Target sequence: MRRLAASIFAITLLAHLPATRVIATSSITDHSATTPTSASRAVVDGLVFATPLNQFRAARSRAKRTHRWLITTTDGCSAPLVGSSGQSFNFRVACERHDLAYANYSALSRLSLGVDWNPELRAAVDNQFQRDLQESCIRRRHSERLRCDAWTVVFFHAVRIAAGP

Starting binder sequence: DVLELFAEGLEDEEQRDAGIEFLERRLRRSGNPDARELLARVREVRREFRRSGSSSGSASSALRAALRRIRELLERIAARQ

Co-folded model of the target and the binder:
């Protein structure tokens, strides 16, 4: 990889040519956007720890457009969790953020890009997941909120048990 | 009891299936013995729901025993920190 100064220069050169610029953008953008760097951790930190849960999906989409290396695949909680009204516990977004954190921190750690995917960072991610689950329960009626909170406890313990770099 | 409320949620087929799939996906590849035990108990619960048919909230004694074992496991894990 390298790229990147050459990639930027190529884009710049094509931007200064008023004639046809048909092809260079895809090649240069792919090299710059497809390879994470030591700065990539800050993008993941912002999405995981600094983005309000209700803004996460939009922020993820914006980040993916400029950071193609960002792993955004997720199974969420696999299906919407449903309460009595179909406005379920809304755990899907919390699960999506948790998936993104595990996938990207482990990938950046394997690449030695300023992340050590260790028990302390994993605990911070899991604690954020717990807060996101709790936030997802806030809009439920009282009886549904209690059941929603119970699922929060089980999901949190499950990720803590299962966790590992 | 939070875990009793969780067990009541497992009587809803959609919540049960989604919750168990999440737990399986998170637990299946862990080398942690507690994760393997929790996964085994979760699979036992799914099997008992399939066997019982789960109509009208009827829970067999085997299903209730499986849910108690999940609770006891989670309490042990919480006691360790």
């Amino acid at each position: 990889m390298r790229r990147l100064a050459a990639s930027i220069f190529a884009i710049t050169l094509l931007a200064h040519l008023p004639a046809t610029r048909v092809i260079a953008t895809s090649s240069i953008t792919d090299h710059s956007a497809t390879t994470p760097t030591s700065a990539s951790r800050a993008v993941v930190d912002g999405l995981v720890f600094a983005t309000p849960l209700n803004q996460f999906r939009a922020a993820r989409s914006r980040a993916k457009r400029t950071h193609r290396w960002l792993i955004t695949t997720t199974d969420g909680c696999s299906a919407p969790l449903v309460g009595s009204s179909g406005q379920s516990f809304n755990f899907r977004v919390a699960c999506e953020r948790h998936d993104l954190a595990y996938a990207n921190y482990s990938a950046l750690s394997r690449l030695s890009l300023g992340v050590d995917w260790n028990p302390e960072l994993r605990a911070a991610v899991d604690n954020q997941f717990q807060r996101d689950l709790q936030e997802s329960c806030i809009r439920r009626r009282h009886s549904e909120r209690l059941r929603c909170d119970a699922w929060t406890v089980v999901f949190f313990h499950a990720v803590r048990i299962a966790a590992g770099p | 009891d939070v875990l009793e409320l969780f067990a009541e949620g497992l009587e809803d087929e959609e919540q049960r299936d989604a919750g168990i799939e999440f737990l399986e996906r998170r637990l299946r590849r862990s080398g942690n013995p507690d994760a393997r035990e929790l996964l085994a108990r979760v699979r036992e619960v799914r099997r008992e729901f399939r066997r019982s048919g789960s109509s009208s909230g009827s829970a067999s004694s085997a299903l209730r025993a499986a849910l108690r074992r999940i609770r006891e496991l989670l309490e042990r894990i919480a006691a360790r920190q």

The target is a phospholipase from Actinomycetota, and the binder is an 81-residue minibinder with four helices. The site centres on a largely hydrophobic helical stretch of the target, from Leu146 to Ala162, beside a loop spanning Asp75 to Ser84. Target Asp75 and Asp99 add negative charge. All structures and effects on binding described here are computed rather than measured.

Each trial changes the best binder so far, called the reference, and is compared with it.

What consequence does L23V, in the binder's second helix, have for predicted binding?

Prediction: Binding becomes weaker. Binder Leu23 rests against target Val154, whereas the valine variant cannot be placed on the target with confidence. Valine is shorter and less comfortable in a helix, and either property could account for the loss. Leucine stays.

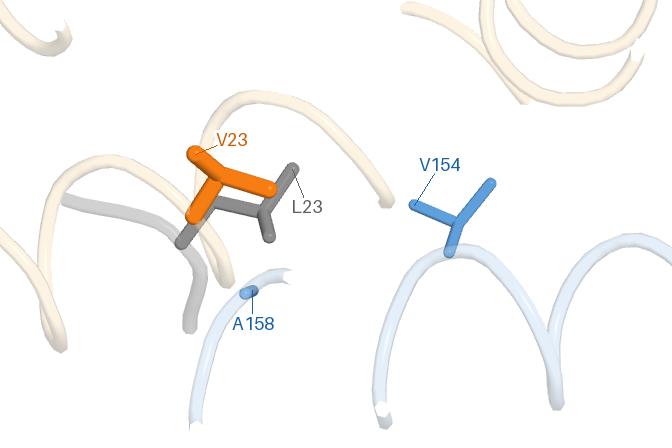
L23V near target Val154 and Ala158, with the old side chain in gray, the new one in orange and target residues in blue. Dashes in these pictures mark polar contacts in a single prediction; the description keeps to bonds found in a majority of the models.

Is the A59S variant, changed in a binder loop, expected to bind more tightly or more loosely than the reference?

Prediction: Neither; it binds about as well. Neither alanine nor serine keeps a lasting contact with the target here, so the added hydroxyl seems to have nothing to act on. The change is not kept.

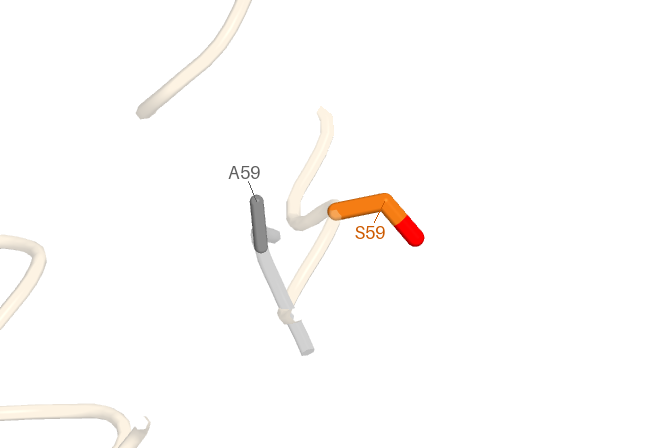
A59S, with the old binder laid onto the new pose and no target residue close enough to draw.

Does the modelled S30F variant, changed in the loop after the second helix, still hold onto the target as well as before?

Prediction: No, it holds on less well. Binder Ser30 lies against target Ala162, and with phenylalanine the binding arrangement becomes uncertain. A large ring may be hard to fit where this loop meets the target. Serine remains.

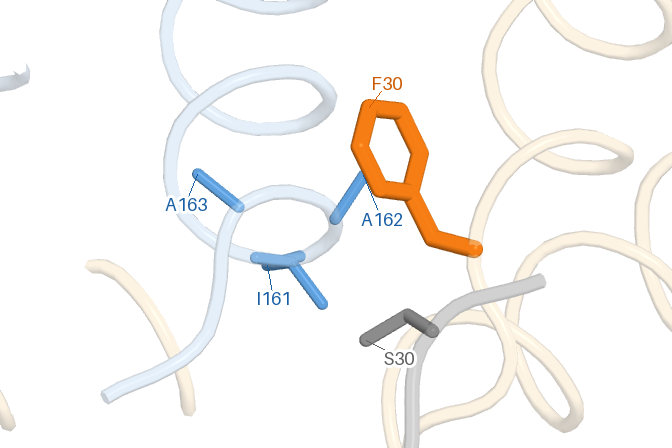
S30F beside target Ile161, Ala162 and Ala163.

What would you expect E14N in the second helix and L38G in the third, made together, to do to binding?

Prediction: Probably weaken it greatly. In the reference, binder Glu14 leans on target Val82 and binder Leu38 only grazes target Ile161. The variant has no reliable placement. Asparagine shortens one side chain and removes its charge, while glycine removes the other and may loosen its helix. Their effects cannot be separated, and both are dropped.

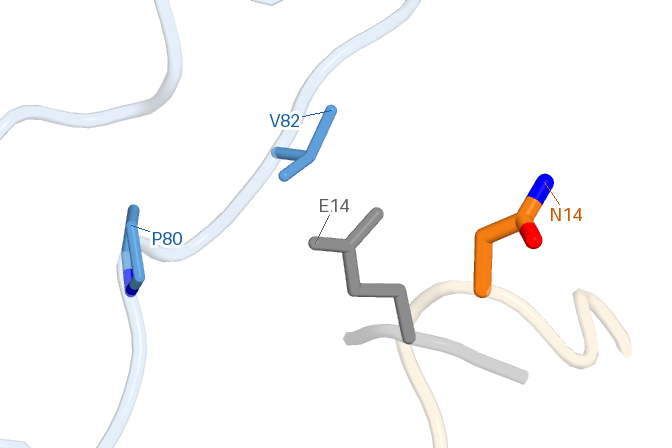
E14N near target Pro80 and Val82, with the variant laid onto the earlier design's pose.

How would you summarise the computed consequence of F6W, in the first helix?

Prediction: Enhanced binding. Binder Phe6 sits against target Trp151 and Val154, and tryptophan keeps the same partners. Its larger ring system plausibly covers more of this hydrophobic patch, which would improve the packing without any new partner. F6W is carried into the new reference.

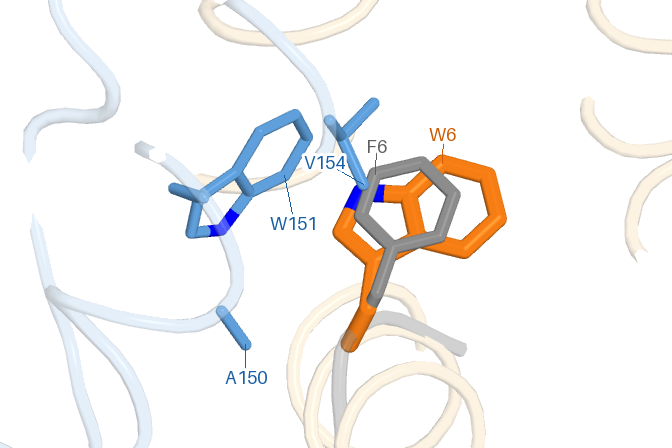
F6W with target Ala150, Trp151 and Val154.

What consequence do L27K in the second helix and L38V in the third have for predicted binding?

Prediction: Binding becomes much weaker. Binder Leu27 covers target Ala158 and binder Leu38 brushes target Ile161, but after the changes no dependable complex emerges. Lysine may bring a charge into a nonpolar contact, and valine may fall short of the target. Either or both could be responsible, and neither is kept.

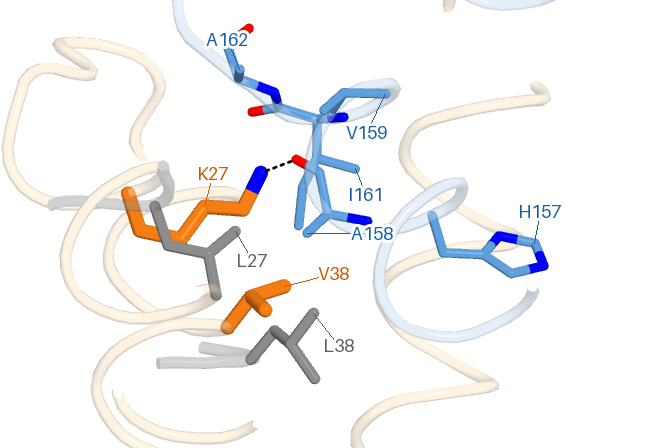
L27K and L38V near target His157, Ala158, Val159, Ile161 and Ala162.

Is the L38F variant expected to bind more tightly or more loosely than the reference?

Prediction: More tightly. Where binder Leu38 hardly reaches target Ile161, phenylalanine settles against both Ala158 and Ile161. Binder Leu74, in the fourth helix, also gains a contact with target His157. The ring seems to fill space that leucine leaves open. That would fit the losses with glycine and valine here, although each came with another change. L38F joins F6W in the reference.

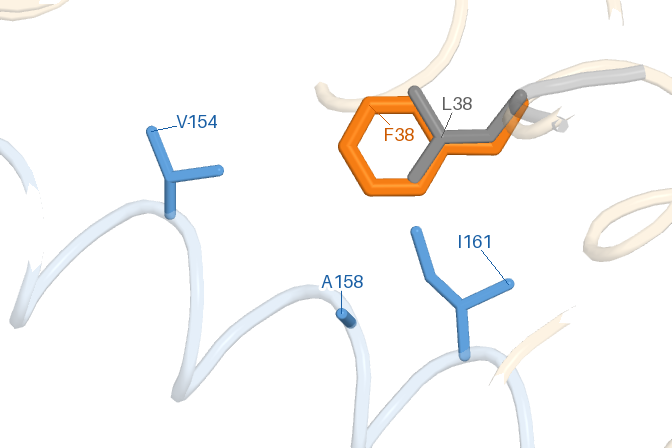
L38F with target Val154, Ala158 and Ile161.

Does the modelled F22A variant, changed in the second helix, still hold onto the target as well as before?

Prediction: No, it holds on far less well. Binder Phe22 nestles among target Cys77, Cys95, Phe129 and Phe155, and with alanine the binder's position becomes doubtful. A methyl group would leave most of this hydrophobic pocket empty, suggesting that the ring serves as an anchor. Phenylalanine stays.

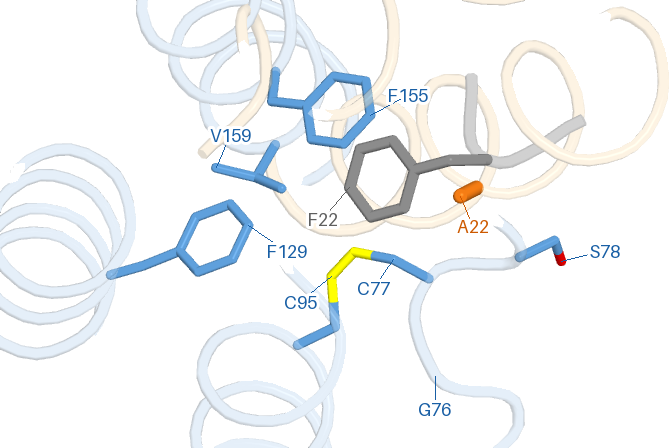
F22A among target Gly76, Cys77, Ser78, Cys95, Phe129, Phe155 and Val159, with the variant laid onto the earlier design's pose.

What would you expect L5A, in the first helix, to do to the strength of binding, if anything?

Prediction: Probably nothing. In the reference, binder Leu5 only skims target Leu146, Arg147 and Ala150, and alanine still manages to sit against Leu146. The longer side chain appears to add little. The reference is unchanged.

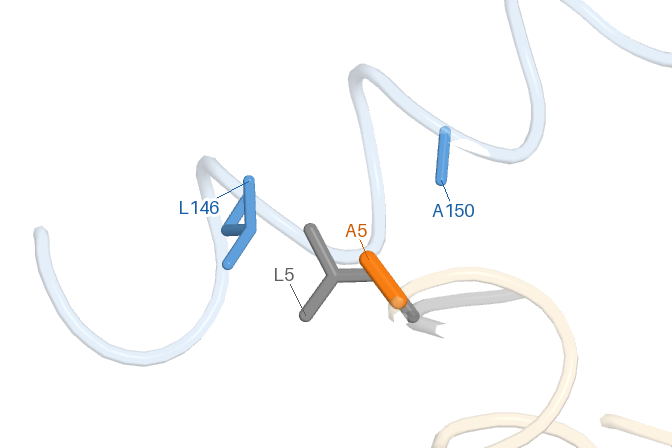
L5A beside target Leu146 and Ala150.

How would you summarise the computed consequence of pairing L5A with G9A, one turn along the same helix?

Prediction: Enhanced binding. Binder Gly9 scarcely meets target Arg147, whereas Ala9 presses against both Arg147 and Trp151. Binder Ala5 lightly touches target Leu146 and Ala150, and binder Ala18 gains a contact with target Leu81. Since L5A alone makes little difference, G9A is the likely source of the gain, though it may depend on its partner. Its methyl group may fill a small gap and steady the helix. Both changes enter the reference.

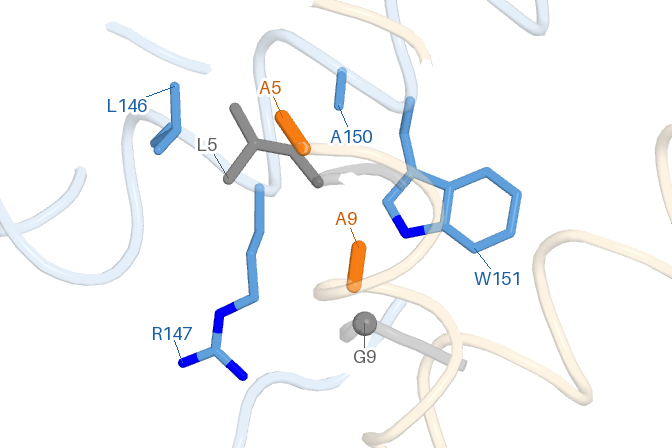
L5A and G9A with target Leu146, Arg147, Ala150 and Trp151.

What consequence does Q15N, in the second helix, have for predicted binding?

Prediction: None to speak of; binding is about the same. Binder Gln15 lies against target Gly83, Phe89 and Trp151 and forms a hydrogen bond with Trp151. The shorter asparagine retains only Phe89, and binder Arg25 loses its hydrogen bond to target Ser78. The contacts do not explain why these losses cost so little. Glutamine stays.

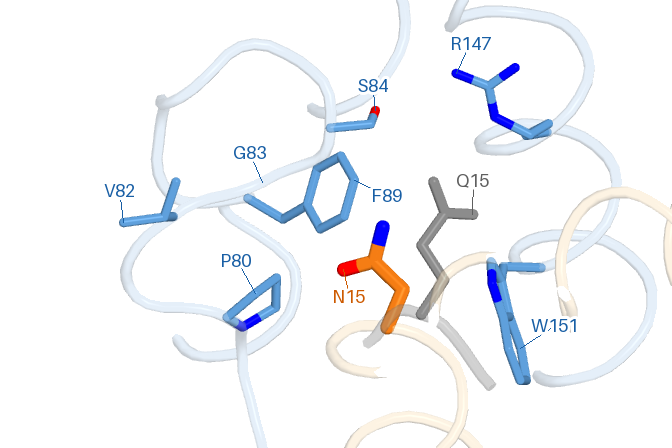
Q15N near target Pro80, Val82, Gly83, Ser84, Phe89, Arg147 and Trp151.

Is the N32Y variant, changed in the loop before the third helix, expected to bind more tightly or more loosely than the reference?

Prediction: Far more loosely. Binder Asn32 makes a hydrogen bond to the backbone of target Ile161, and the tyrosine variant finds no convincing fit. Tyrosine can form hydrogen bonds too, but its hydroxyl sits beyond a bulky ring and probably cannot stand in for the compact amide. The change is discarded.

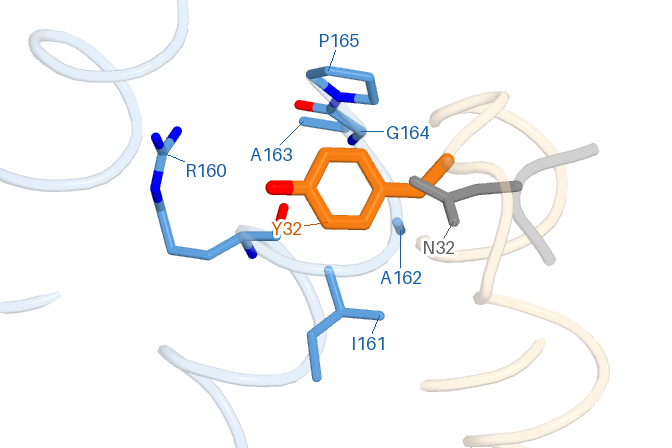
N32Y near target Arg160 through Pro165, with the variant laid onto the earlier design's pose.

Does the modelled I20L variant, changed in the second helix, still hold onto the target as well as before?

Prediction: Yes, about as well. Binder Ile20 has only a glancing contact with target Trp151. Leucine meets it more fully, and binder Arg25 gains a hydrogen bond to the backbone of target Gly76. These additions bring no clear benefit, so isoleucine remains.

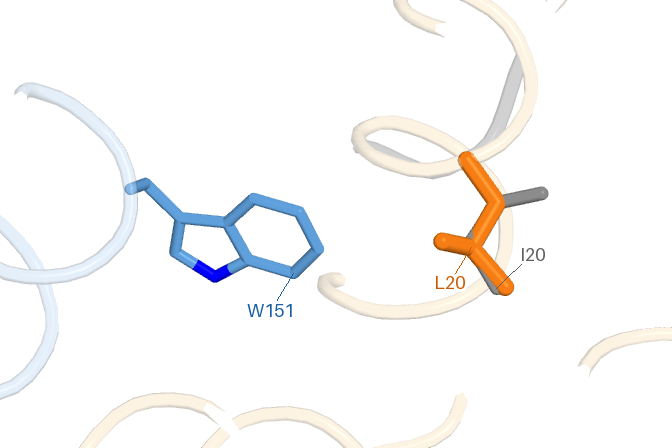
I20L beside target Trp151.

What would you expect L74K, in the fourth helix, to do to the strength of binding, if anything?

Prediction: Probably weaken it greatly. Leucine and lysine both lie against target His157. Elsewhere, binder Gln15 gains a contact with target Val82, while binder Ala18 loses target Leu81. These shifts hardly explain so large a drop. Lysine's charge may be costly to bury, either at the interface or among the binder's own helices. Leucine is retained.

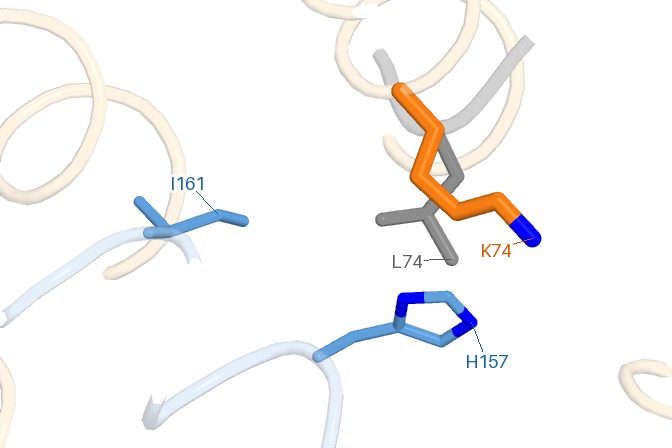
L74K with target His157 and Ile161.

How would you summarise the computed consequence of the loop change N32L?

Prediction: Greatly reduced binding. Leucine is close to asparagine in size, but its side chain cannot supply the hydrogen bond to the backbone of target Ile161, and the complex is no longer modelled with confidence. Together with N32Y, this suggests that the position needs a well-placed polar group. Asparagine stays.

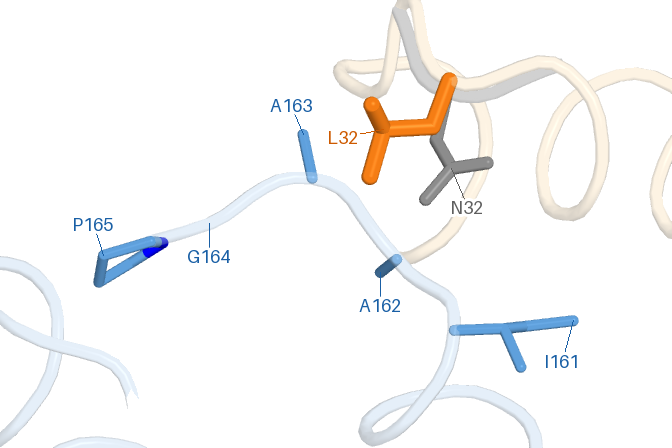
N32L near target Ile161 through Pro165.

What consequence does R26K in the second helix, combined with N32Y, have for predicted binding?

Prediction: Binding becomes much weaker. In the reference, binder Arg26 forms salt bridges with target Asp75 and Asp99, and binder Asn32 bonds to the backbone of target Ile161. The variant yields no trustworthy arrangement. N32Y alone already causes a large loss, so this trial cannot show whether lysine could replace arginine. Neither change is kept.

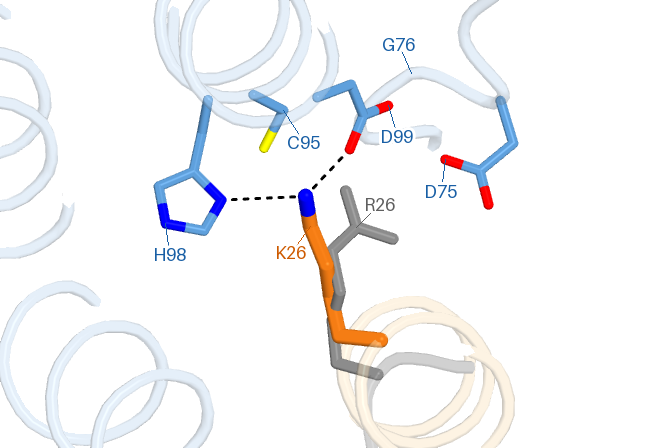
R26K near target Asp75, Gly76, Cys95, His98 and Asp99.

The best design overall carries L5A, F6W, G9A and L38F. It is predicted to bind far better than the starting binder, and its interface is modelled with confidence.

Final binder sequence: DVLEAWAEALEDEEQRDAGIEFLERRLRRSGNPDAREFLARVREVRREFRRSGSSSGSASSALRAALRRIRELLERIAARQ

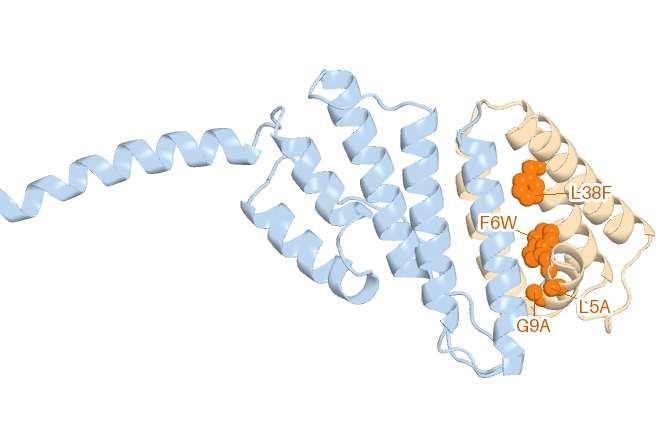
The whole final complex, with the target in pale blue, the binder in pale orange and the side chains that differ from the start as orange spheres.

Against this target, the predictions favor close hydrophobic packing along the helical stretch from Trp151 to Ile161. On the binder, that means large aromatic rings at Trp6 and Phe38, another at Phe22 for the neighbouring pocket, and leucine at positions 23 and 74. A small alanine at position 9 appears to suit target Arg147 and Trp151.

Among polar contacts, they most clearly favor binder Asn32, whose amide reaches the target backbone. The final model also keeps binder Arg26 against target Asp75 and Asp99, and binder Leu27 against target Ala158, though neither is tested alone. Binder positions 5, 15, 20 and 59 tolerate the replacements tried.

The predictions argue against shrinking binder Phe22 or Leu23, putting a bulky ring at position 30, replacing Asn32 with a hydrophobic or aromatic side chain, and introducing a positive charge at position 74.